User: The target is a polymerase nucleotidyl transferase domain-containing protein: MGCSTAIRTIQDLQERRDELLAIFAKHGAHSVRIFGSVARGEATDKSDIDFLIDYDRNCTSAWFPGGLINDLESFLNSKVDITTVRGLSPLIAENVFQEAIEL

The starting nanobody, numbered sequentially along its chain, is: QVQLQESGGGLVQAGGSLRLSCTTSGFTFSDDYLSWFRQAPGEEREFVGAIQWSGTKTYYADSVKGRFTISRDNAKNTFYLQMNSLKTEDTAVYYCAALDLKRKYSPKYPYWGQGTQVTVSS

This is the structural model for those sequences.
């Protein structure tokens, strides 16, 4: 009766917090928050995991954020989407900040 | 099926102008916004500006305000990004994206075009 462990809740992510933060830091990212369906408690096994981040522009490579996404998807075995504070659309920013939960 | 397609990208000298188009299909536009984003290699995708379906309300990032203008032609289901006084830092792939405000919580843009390259040379 093993079940595949899908990421569906904030708690699922926070159980792996130290490893996740190390991956973000490797890519120059910090101030990591979760938003979207995981943050709202509405995630399914088909849901993306949405991260809101900040980052140090001097510490990224030409592969940012693709390299970060690849590492996260490999670690979490789930689809990941990266949103940055600086690139965030003002049309959605208030809703994102309101629901975002610090990792 | 919702589709977005950008066109009009190319090479232009600094100080020049270029107009991008975003042809849309499959949208219900009553409450939606059409947005432009851009992304240079090694950088985050960055909001450029947006226009409301009605064509009256617009938003622009500070880095482009006063130089870029967004408009639409309802008869052609096409949105335009007029870029004036171009700088080398405007070099990027430009994307149009659509936000569906009818969904309960829509903190993401669900619809994106393929992108069009704009290169500004000195």
């Amino acid at each position: 009766m093993g079940c595949s462990t899908a990421i569906r809740t904030i708690q699922d992510l926070q159980e792996r917090r130290d490893e996740l933060l190390a991956i973000f830091a490797k890519h120059g990212a910090h101030s990591v928050r979760i938003f979207g369906s995981v943050a709202r408690g509405e995630a399914t096994d088909k849901s993306d995991i949405d991260f809101l981040i900040d980052y140090d522009r001097n510490c990224t490579s030409a592969w940012f954020p693709g390299g970060l996404i690849n590492d996260l998807e490999s670690f979490l075995n789930s689809k990941v989407d990266i949103t940055t504070v600086r690139g965030l659309s003002p049309l959605i920013a208030e809703n994102v900040f309101q629901e975002a939960i610090e990792l | 099926q919702v589709q977005l397609q950008e066109s009009g990208g190319g090479l232009v000298q600094a100080g020049g102008s270029l107009r991008l188009s975003c042809t849309t299909s499959g949208f219900t536009f009553s409450d939606d916004y059409l947005s432009w984003f851009r992304q240079a290699p090694g950088e985050e995708r960055e909001f450029v500006g947006a226009i409301q379906w009605s064509g009256t309300k617009t938003y622009y990032a500070d880095s482009v305000k006063g130089r870029f203008t967004i408009s639409r032609d309802n008869a052609k289901n096409t949105f335009y990004l007029q870029m004036n006084s171009l700088k080398t830092e405007d070099t990027a792939v430009y994307y149009c994206a659509a936000l569906d405000l009818k969904r309960k919580y829509s903190p993401k843009y669900p619809y994106w075009g393929q992108g069009t390259q704009v290169t500004v040379s000195s």

Model: All structures and binding outcomes here are computed rather than measured.

User: What does Y59D+S106G+Y109F do as a first step?

Model: It ranks lower than the start, which remains the reference. In the starting binder, Tyr59 rests on target Leu91, Ser106 grazes target Ile92, and Tyr109 meets Ile92 while hydrogen-bonding to target Ser89. Phenylalanine lacks tyrosine's hydroxyl and aspartate suits a leucine neighbour poorly, but the variant has no reliable pose to confirm either explanation.

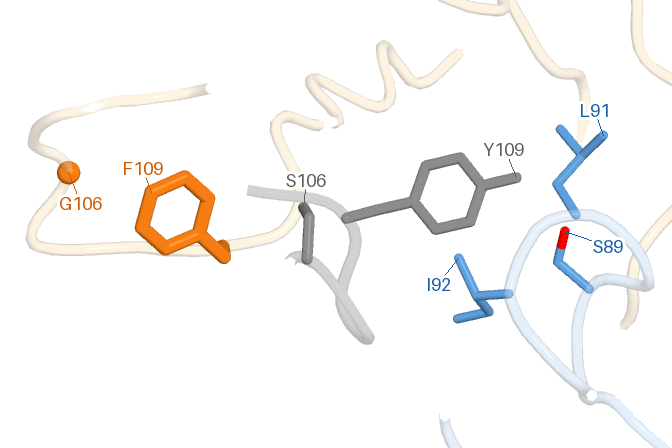
Y109F and S106G overlaid on the reference pose near target Ser89, Leu91 and Ile92, with old side chains gray, new ones orange and target residues blue. Each close-up shows one of several predicted models, with close polar atoms joined by dashes; the discussion ignores those that don't recur across predictions.

User: What about Y33S+P107W?

Model: This is a poorer predicted binder. Binder Tyr33 normally contacts target Leu91, while Pro107 sits loosely by target Phe35, Arg40 and Val96. The variant cannot be placed with confidence; serine may cover too little, or tryptophan may be too bulky.

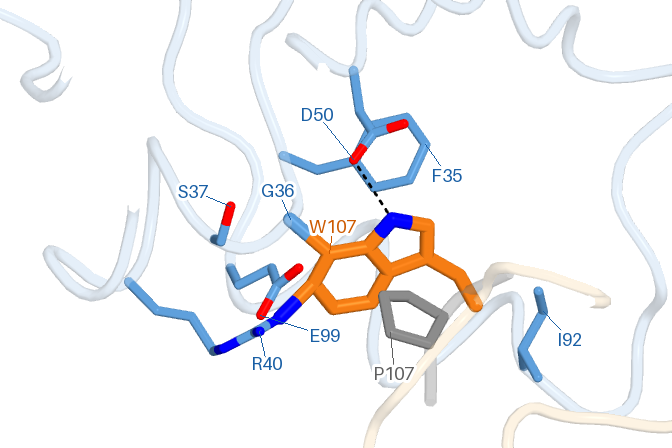
P107W beside target Phe35, Arg40 and Glu99.

User: And P107V alone?

Model: It is predicted to improve binding greatly and becomes the reference. Where proline only skims the surface, this CDR3 valine settles against target Phe35, Asn95, Val96 and Glu99. Binder Ser106 also gains a backbone hydrogen bond to Asn95. A compact, branched side chain probably fits this partly hydrophobic patch, and removing the proline ring may let the backbone adjust.

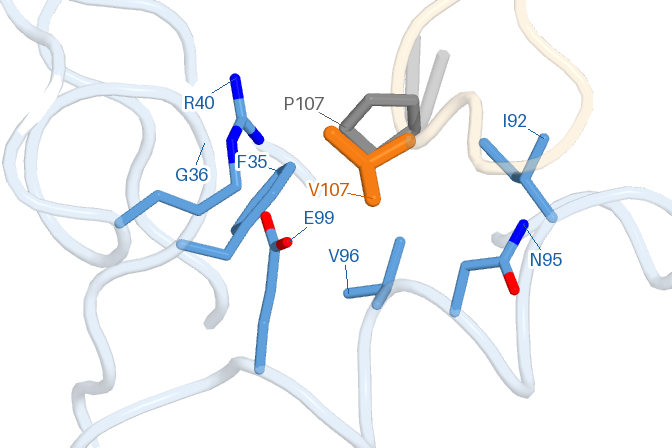
P107V among target Phe35, Asn95, Val96 and Glu99.

User: How does Y33L+K108S+Y109Q fare?

Model: It scores far below the reference and yields no trustworthy pose. Binder Lys108 forms salt bridges with target Asp48, Asp50 and Asp81, which neutral serine cannot do. The tyrosines facing target Ser89, Leu91 and Ile92 are replaced too, so the blame may be shared.

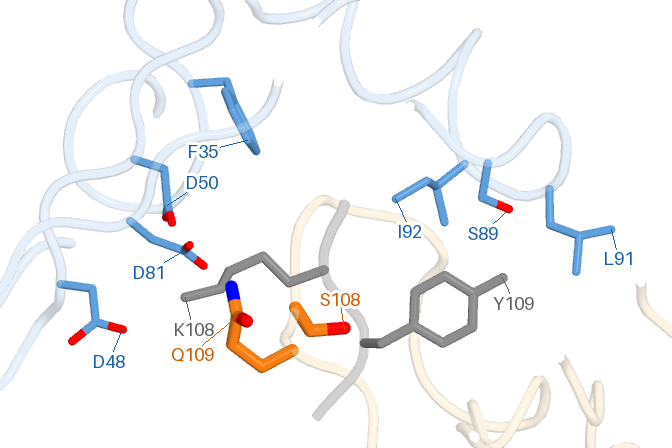
K108S and Y109Q overlaid on the reference pose near target Asp48, Asp50, Asp81 and Ser89.

User: What happens with L99G?

Model: This single substitution is predicted to be very harmful. Leu99, in the binder's CDR3, lies against target Leu91 and Ile92. No dependable pose emerges with glycine, which presumably gives up that hydrophobic contact and may also loosen the loop.

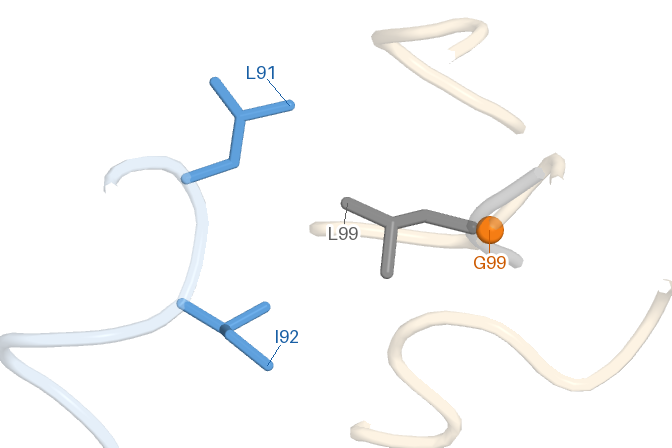
L99G overlaid on the reference pose by target Leu91 and Ile92.

User: And Y59I+V107S?

Model: The pair is predicted to be harmless, ranking about level, so the reference stays. Binder Ile59 keeps tyrosine's contact with target Leu91 but not Pro90. Ser107 still touches target Val96 and now hydrogen-bonds to target Arg40 and Glu99, which may offset the loss of valine's contacts with Phe35 and Asn95.

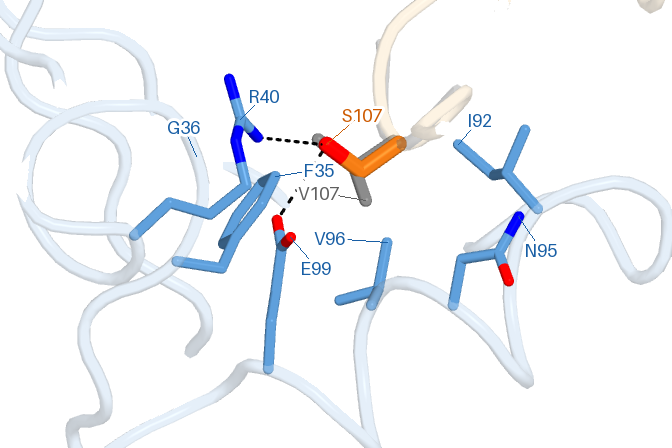
V107S with target Arg40, Val96 and Glu99.

User: What does Y59V+S106P do?

Model: It ranks higher and is the new reference. Binder Pro106 retains the backbone hydrogen bond to target Asn95 and adds contact with target Ile92, while binder Tyr105 now reaches Asn95. Val59 only brushes target Pro90, where tyrosine covers both Pro90 and Leu91. Proline may steady the loop in a useful shape, though neither substitution is tested alone.

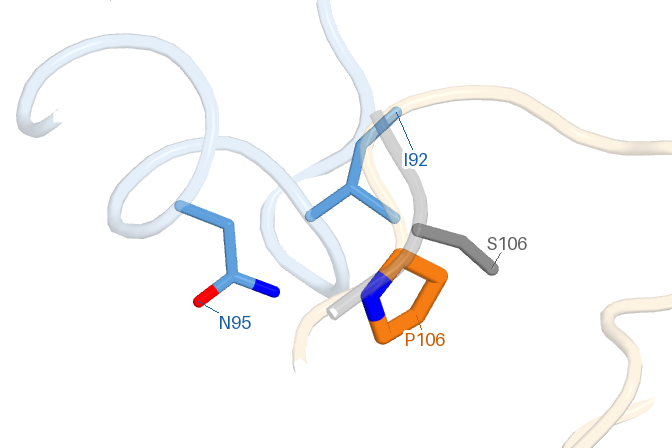
S106P next to target Ile92 and Asn95.

User: How about Q52N+V107P?

Model: It is predicted to impair binding severely. Binder position 52 has no lasting target contact either way. Pro107 keeps target Phe35 and Val96 but loses Asn95, and binder Pro106 loses both its Ile92 contact and its hydrogen bond. This mirrors the P107V step, suggesting that proline at 107 distorts the loop's fit.

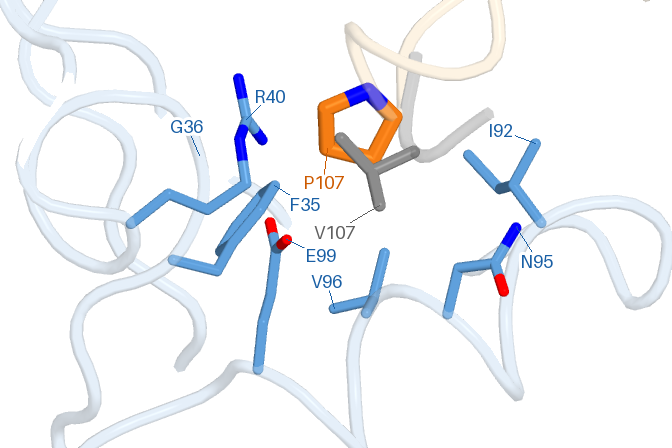
V107P near target Phe35, Asn95 and Val96.

User: And Y33W?

Model: It scores about the same and is not carried forward. Tryptophan at this CDR1 position leans on target Leu91 just as tyrosine does, so the larger ring appears to add little.

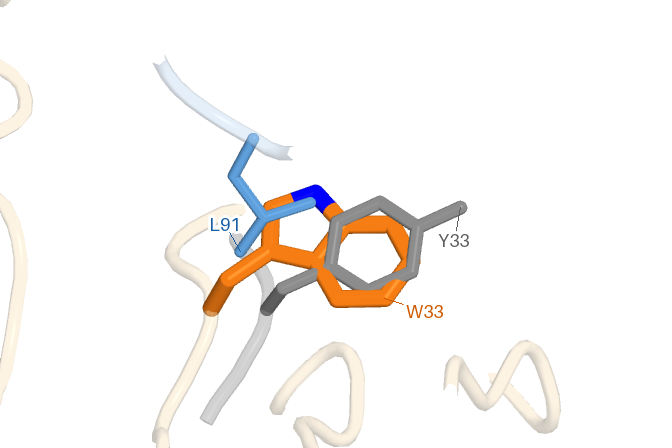
Y33W beside target Leu91.

User: What comes of S35M+P106Y?

Model: It is a far poorer predicted binder, with no convincing pose. Binder Ser35 lies at the edge of target Leu91, and Pro106 engages target Ile92 and Asn95. Either larger replacement could crowd its surroundings, and tyrosine also gives up proline's rigidity.

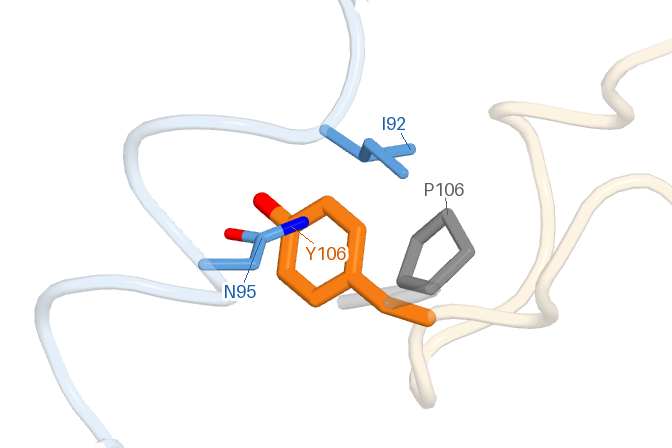
P106Y overlaid on the reference pose by target Ile92 and Asn95.

User: What about Y33M+Y105L?

Model: It ranks much lower. Binder Met33 still meets target Leu91 and Leu105 still meets target Asn95, as the tyrosines do. Two aromatic rings are gone, but the contacts themselves do not explain the drop.

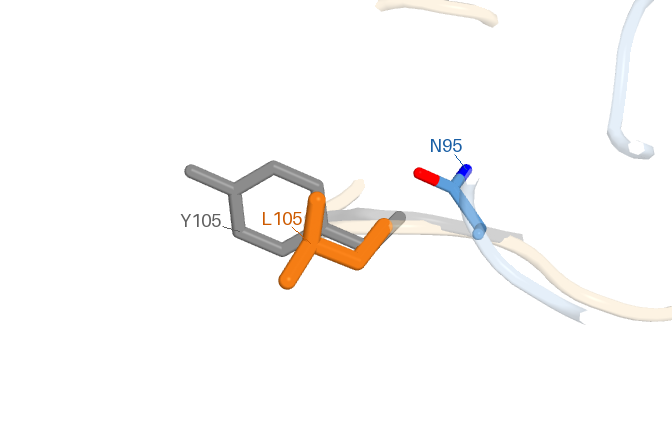
Y105L beside target Asn95.

User: How does K102S+V107Y compare?

Model: It scores far below the reference. Binder position 102 makes no stable target contact before or after. Tyr107 keeps target Phe35 but trades Asn95 and Val96 for Gly36 and Arg40, and binder Pro106 loses target Ile92. The ring seems too large for the spot valine occupies.

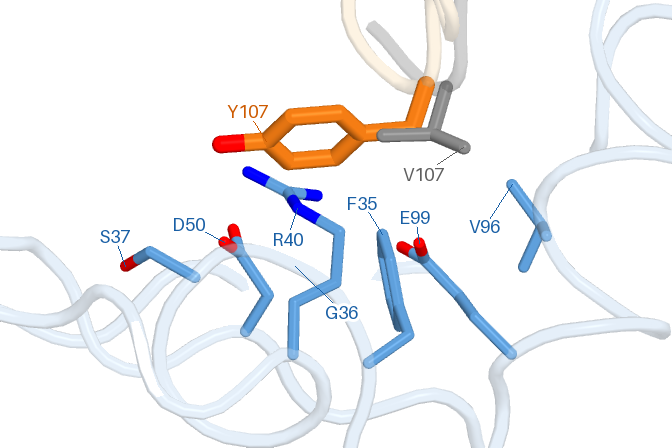
V107Y with target Phe35, Gly36, Arg40 and Val96.

User: And K108H?

Model: It is predicted to be very harmful. Binder Lys108 pairs with target Asp48, Asp50 and Asp81, whereas histidine is shorter and mostly uncharged at neutral pH. The variant's pose is uncertain, but this lone substitution suggests that the acidic cluster needs lysine's charge, its reach or both.

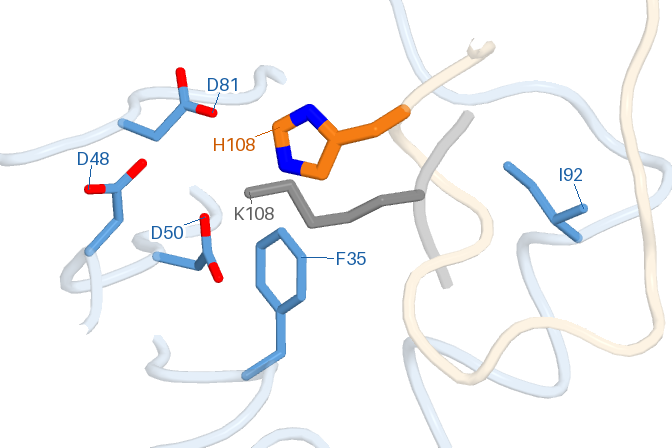
K108H overlaid on the reference pose near target Asp48, Asp50 and Asp81.

User: What does D31I+L34I+L101K do?

Model: It is predicted to be helpful and becomes the reference. None of these binder positions touches the target consistently, before or after, so contacts do not account for the gain. Loop shape or a more positive net charge might contribute, and no one substitution can take the credit.

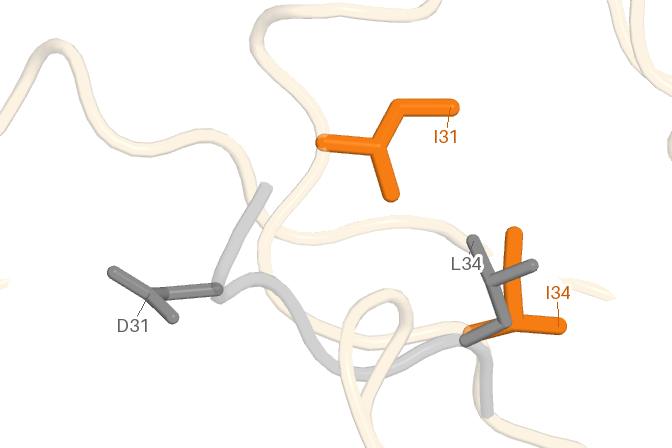
D31I and L34I, with the earlier binder overlaid on the new pose and no target residue close enough to draw.

User: How about S35T+L99D+Y109D?

Model: It ranks far lower and cannot be docked reliably. Binder Leu99 and Tyr109 together cover target Ser89, Leu91 and Ile92, and burying aspartates on that largely nonpolar stretch is probably costly. The effect of threonine at binder position 35, near Leu91, cannot be separated out.

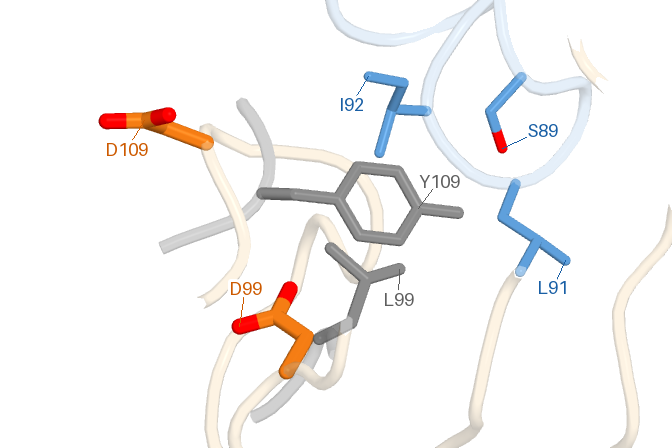
Y109D and L99D overlaid on the reference pose by target Ser89, Leu91 and Ile92.

User: And Q52N+V59Y+V107Y?

Model: This is a much poorer predicted binder. Binder Asn52 stays out of steady contact, and Tyr59 regains a firmer hold on target Leu91. Tyr107 again leaves target Asn95 and Val96 for Gly36 and Arg40. Its neighbours Tyr105, Pro106 and Lys108 lose contacts with target Asn95, Ile92 and Asp48 respectively, consistent with a bulky ring displacing the loop.

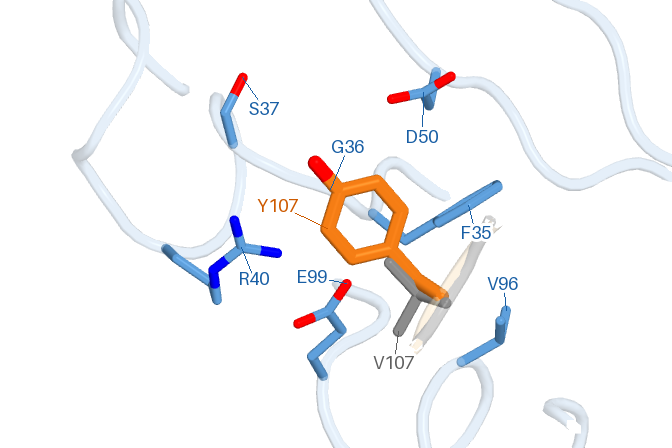
V107Y among target Phe35, Gly36, Arg40 and Glu99.

User: What about V59Y+V107Y+P110N?

Model: It is predicted to impair binding greatly. Binder Tyr59 meets target Leu91, and position 110 has no persistent contact either way. Tyr107 exchanges all of valine's partners for target Ile92. Binder Tyr105 loses target Asn95, and framework Glu43 and Phe47 lose backbone hydrogen bonds to target Phe64 and Gly87. Tyrosine at 107 is the likely common problem, although it never appears alone.

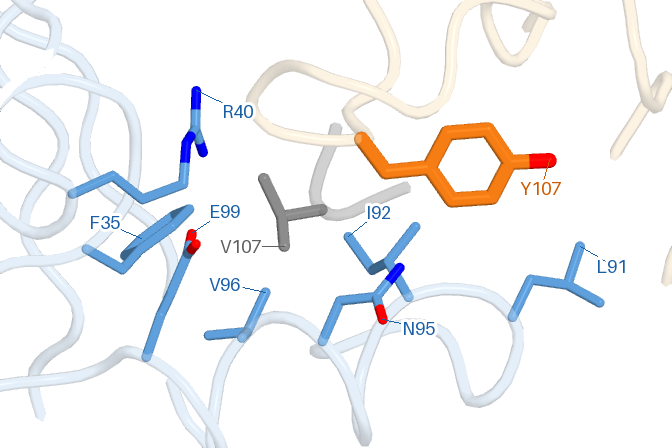
V107Y near target Phe35, Ile92, Asn95 and Val96.

User: Which design is best overall?

Model: The one carrying D31I+L34I+Y59V+L101K+S106P+P107V, a far better predicted binder than the start, with a confidently modelled interface: QVQLQESGGGLVQAGGSLRLSCTTSGFTFSIDYISWFRQAPGEEREFVGAIQWSGTKTVYADSVKGRFTISRDNAKNTFYLQMNSLKTEDTAVYYCAALDKKRKYPVKYPYWGQGTQVTVSS

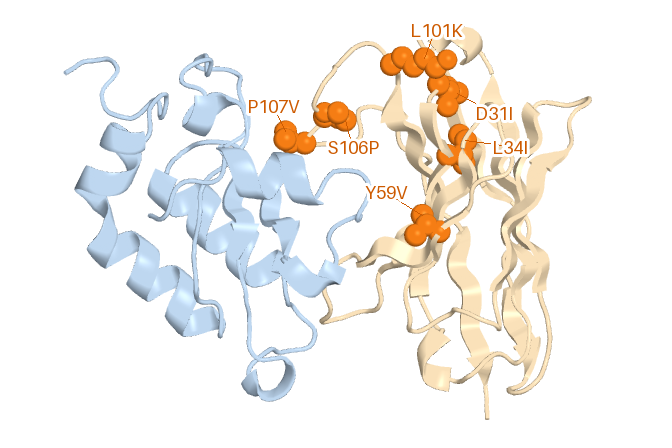
The final complex, with the target pale blue, the binder pale orange and side chains that differ from the start as orange spheres.

User: What does this target want from a binder?

Model: The predictions favor a closely fitted CDR3, with lysine at 108 for target Asp48, Asp50 and Asp81, and a small residue other than proline at 107. Valine there fits against target Phe35 and Val96, and serine may be a polar alternative. Binder Tyr105 and Pro106 complete the contact around target Ile92 and Asn95.

They also favor hydrophobic cover for target Ser89 to Ile92: leucine at binder position 99, tyrosine at 109 and probably an aromatic ring at 33. Framework Phe37, Gly42, Glu43, Glu44 and Phe47 add modelled contacts, though no step tests them.

The predictions argue against removing Leu99's side chain or replacing Lys108. Less directly, since these come only in combinations, they disfavor proline or large rings at 107, tyrosine at 106, and acidic residues facing target Leu91 and Ile92.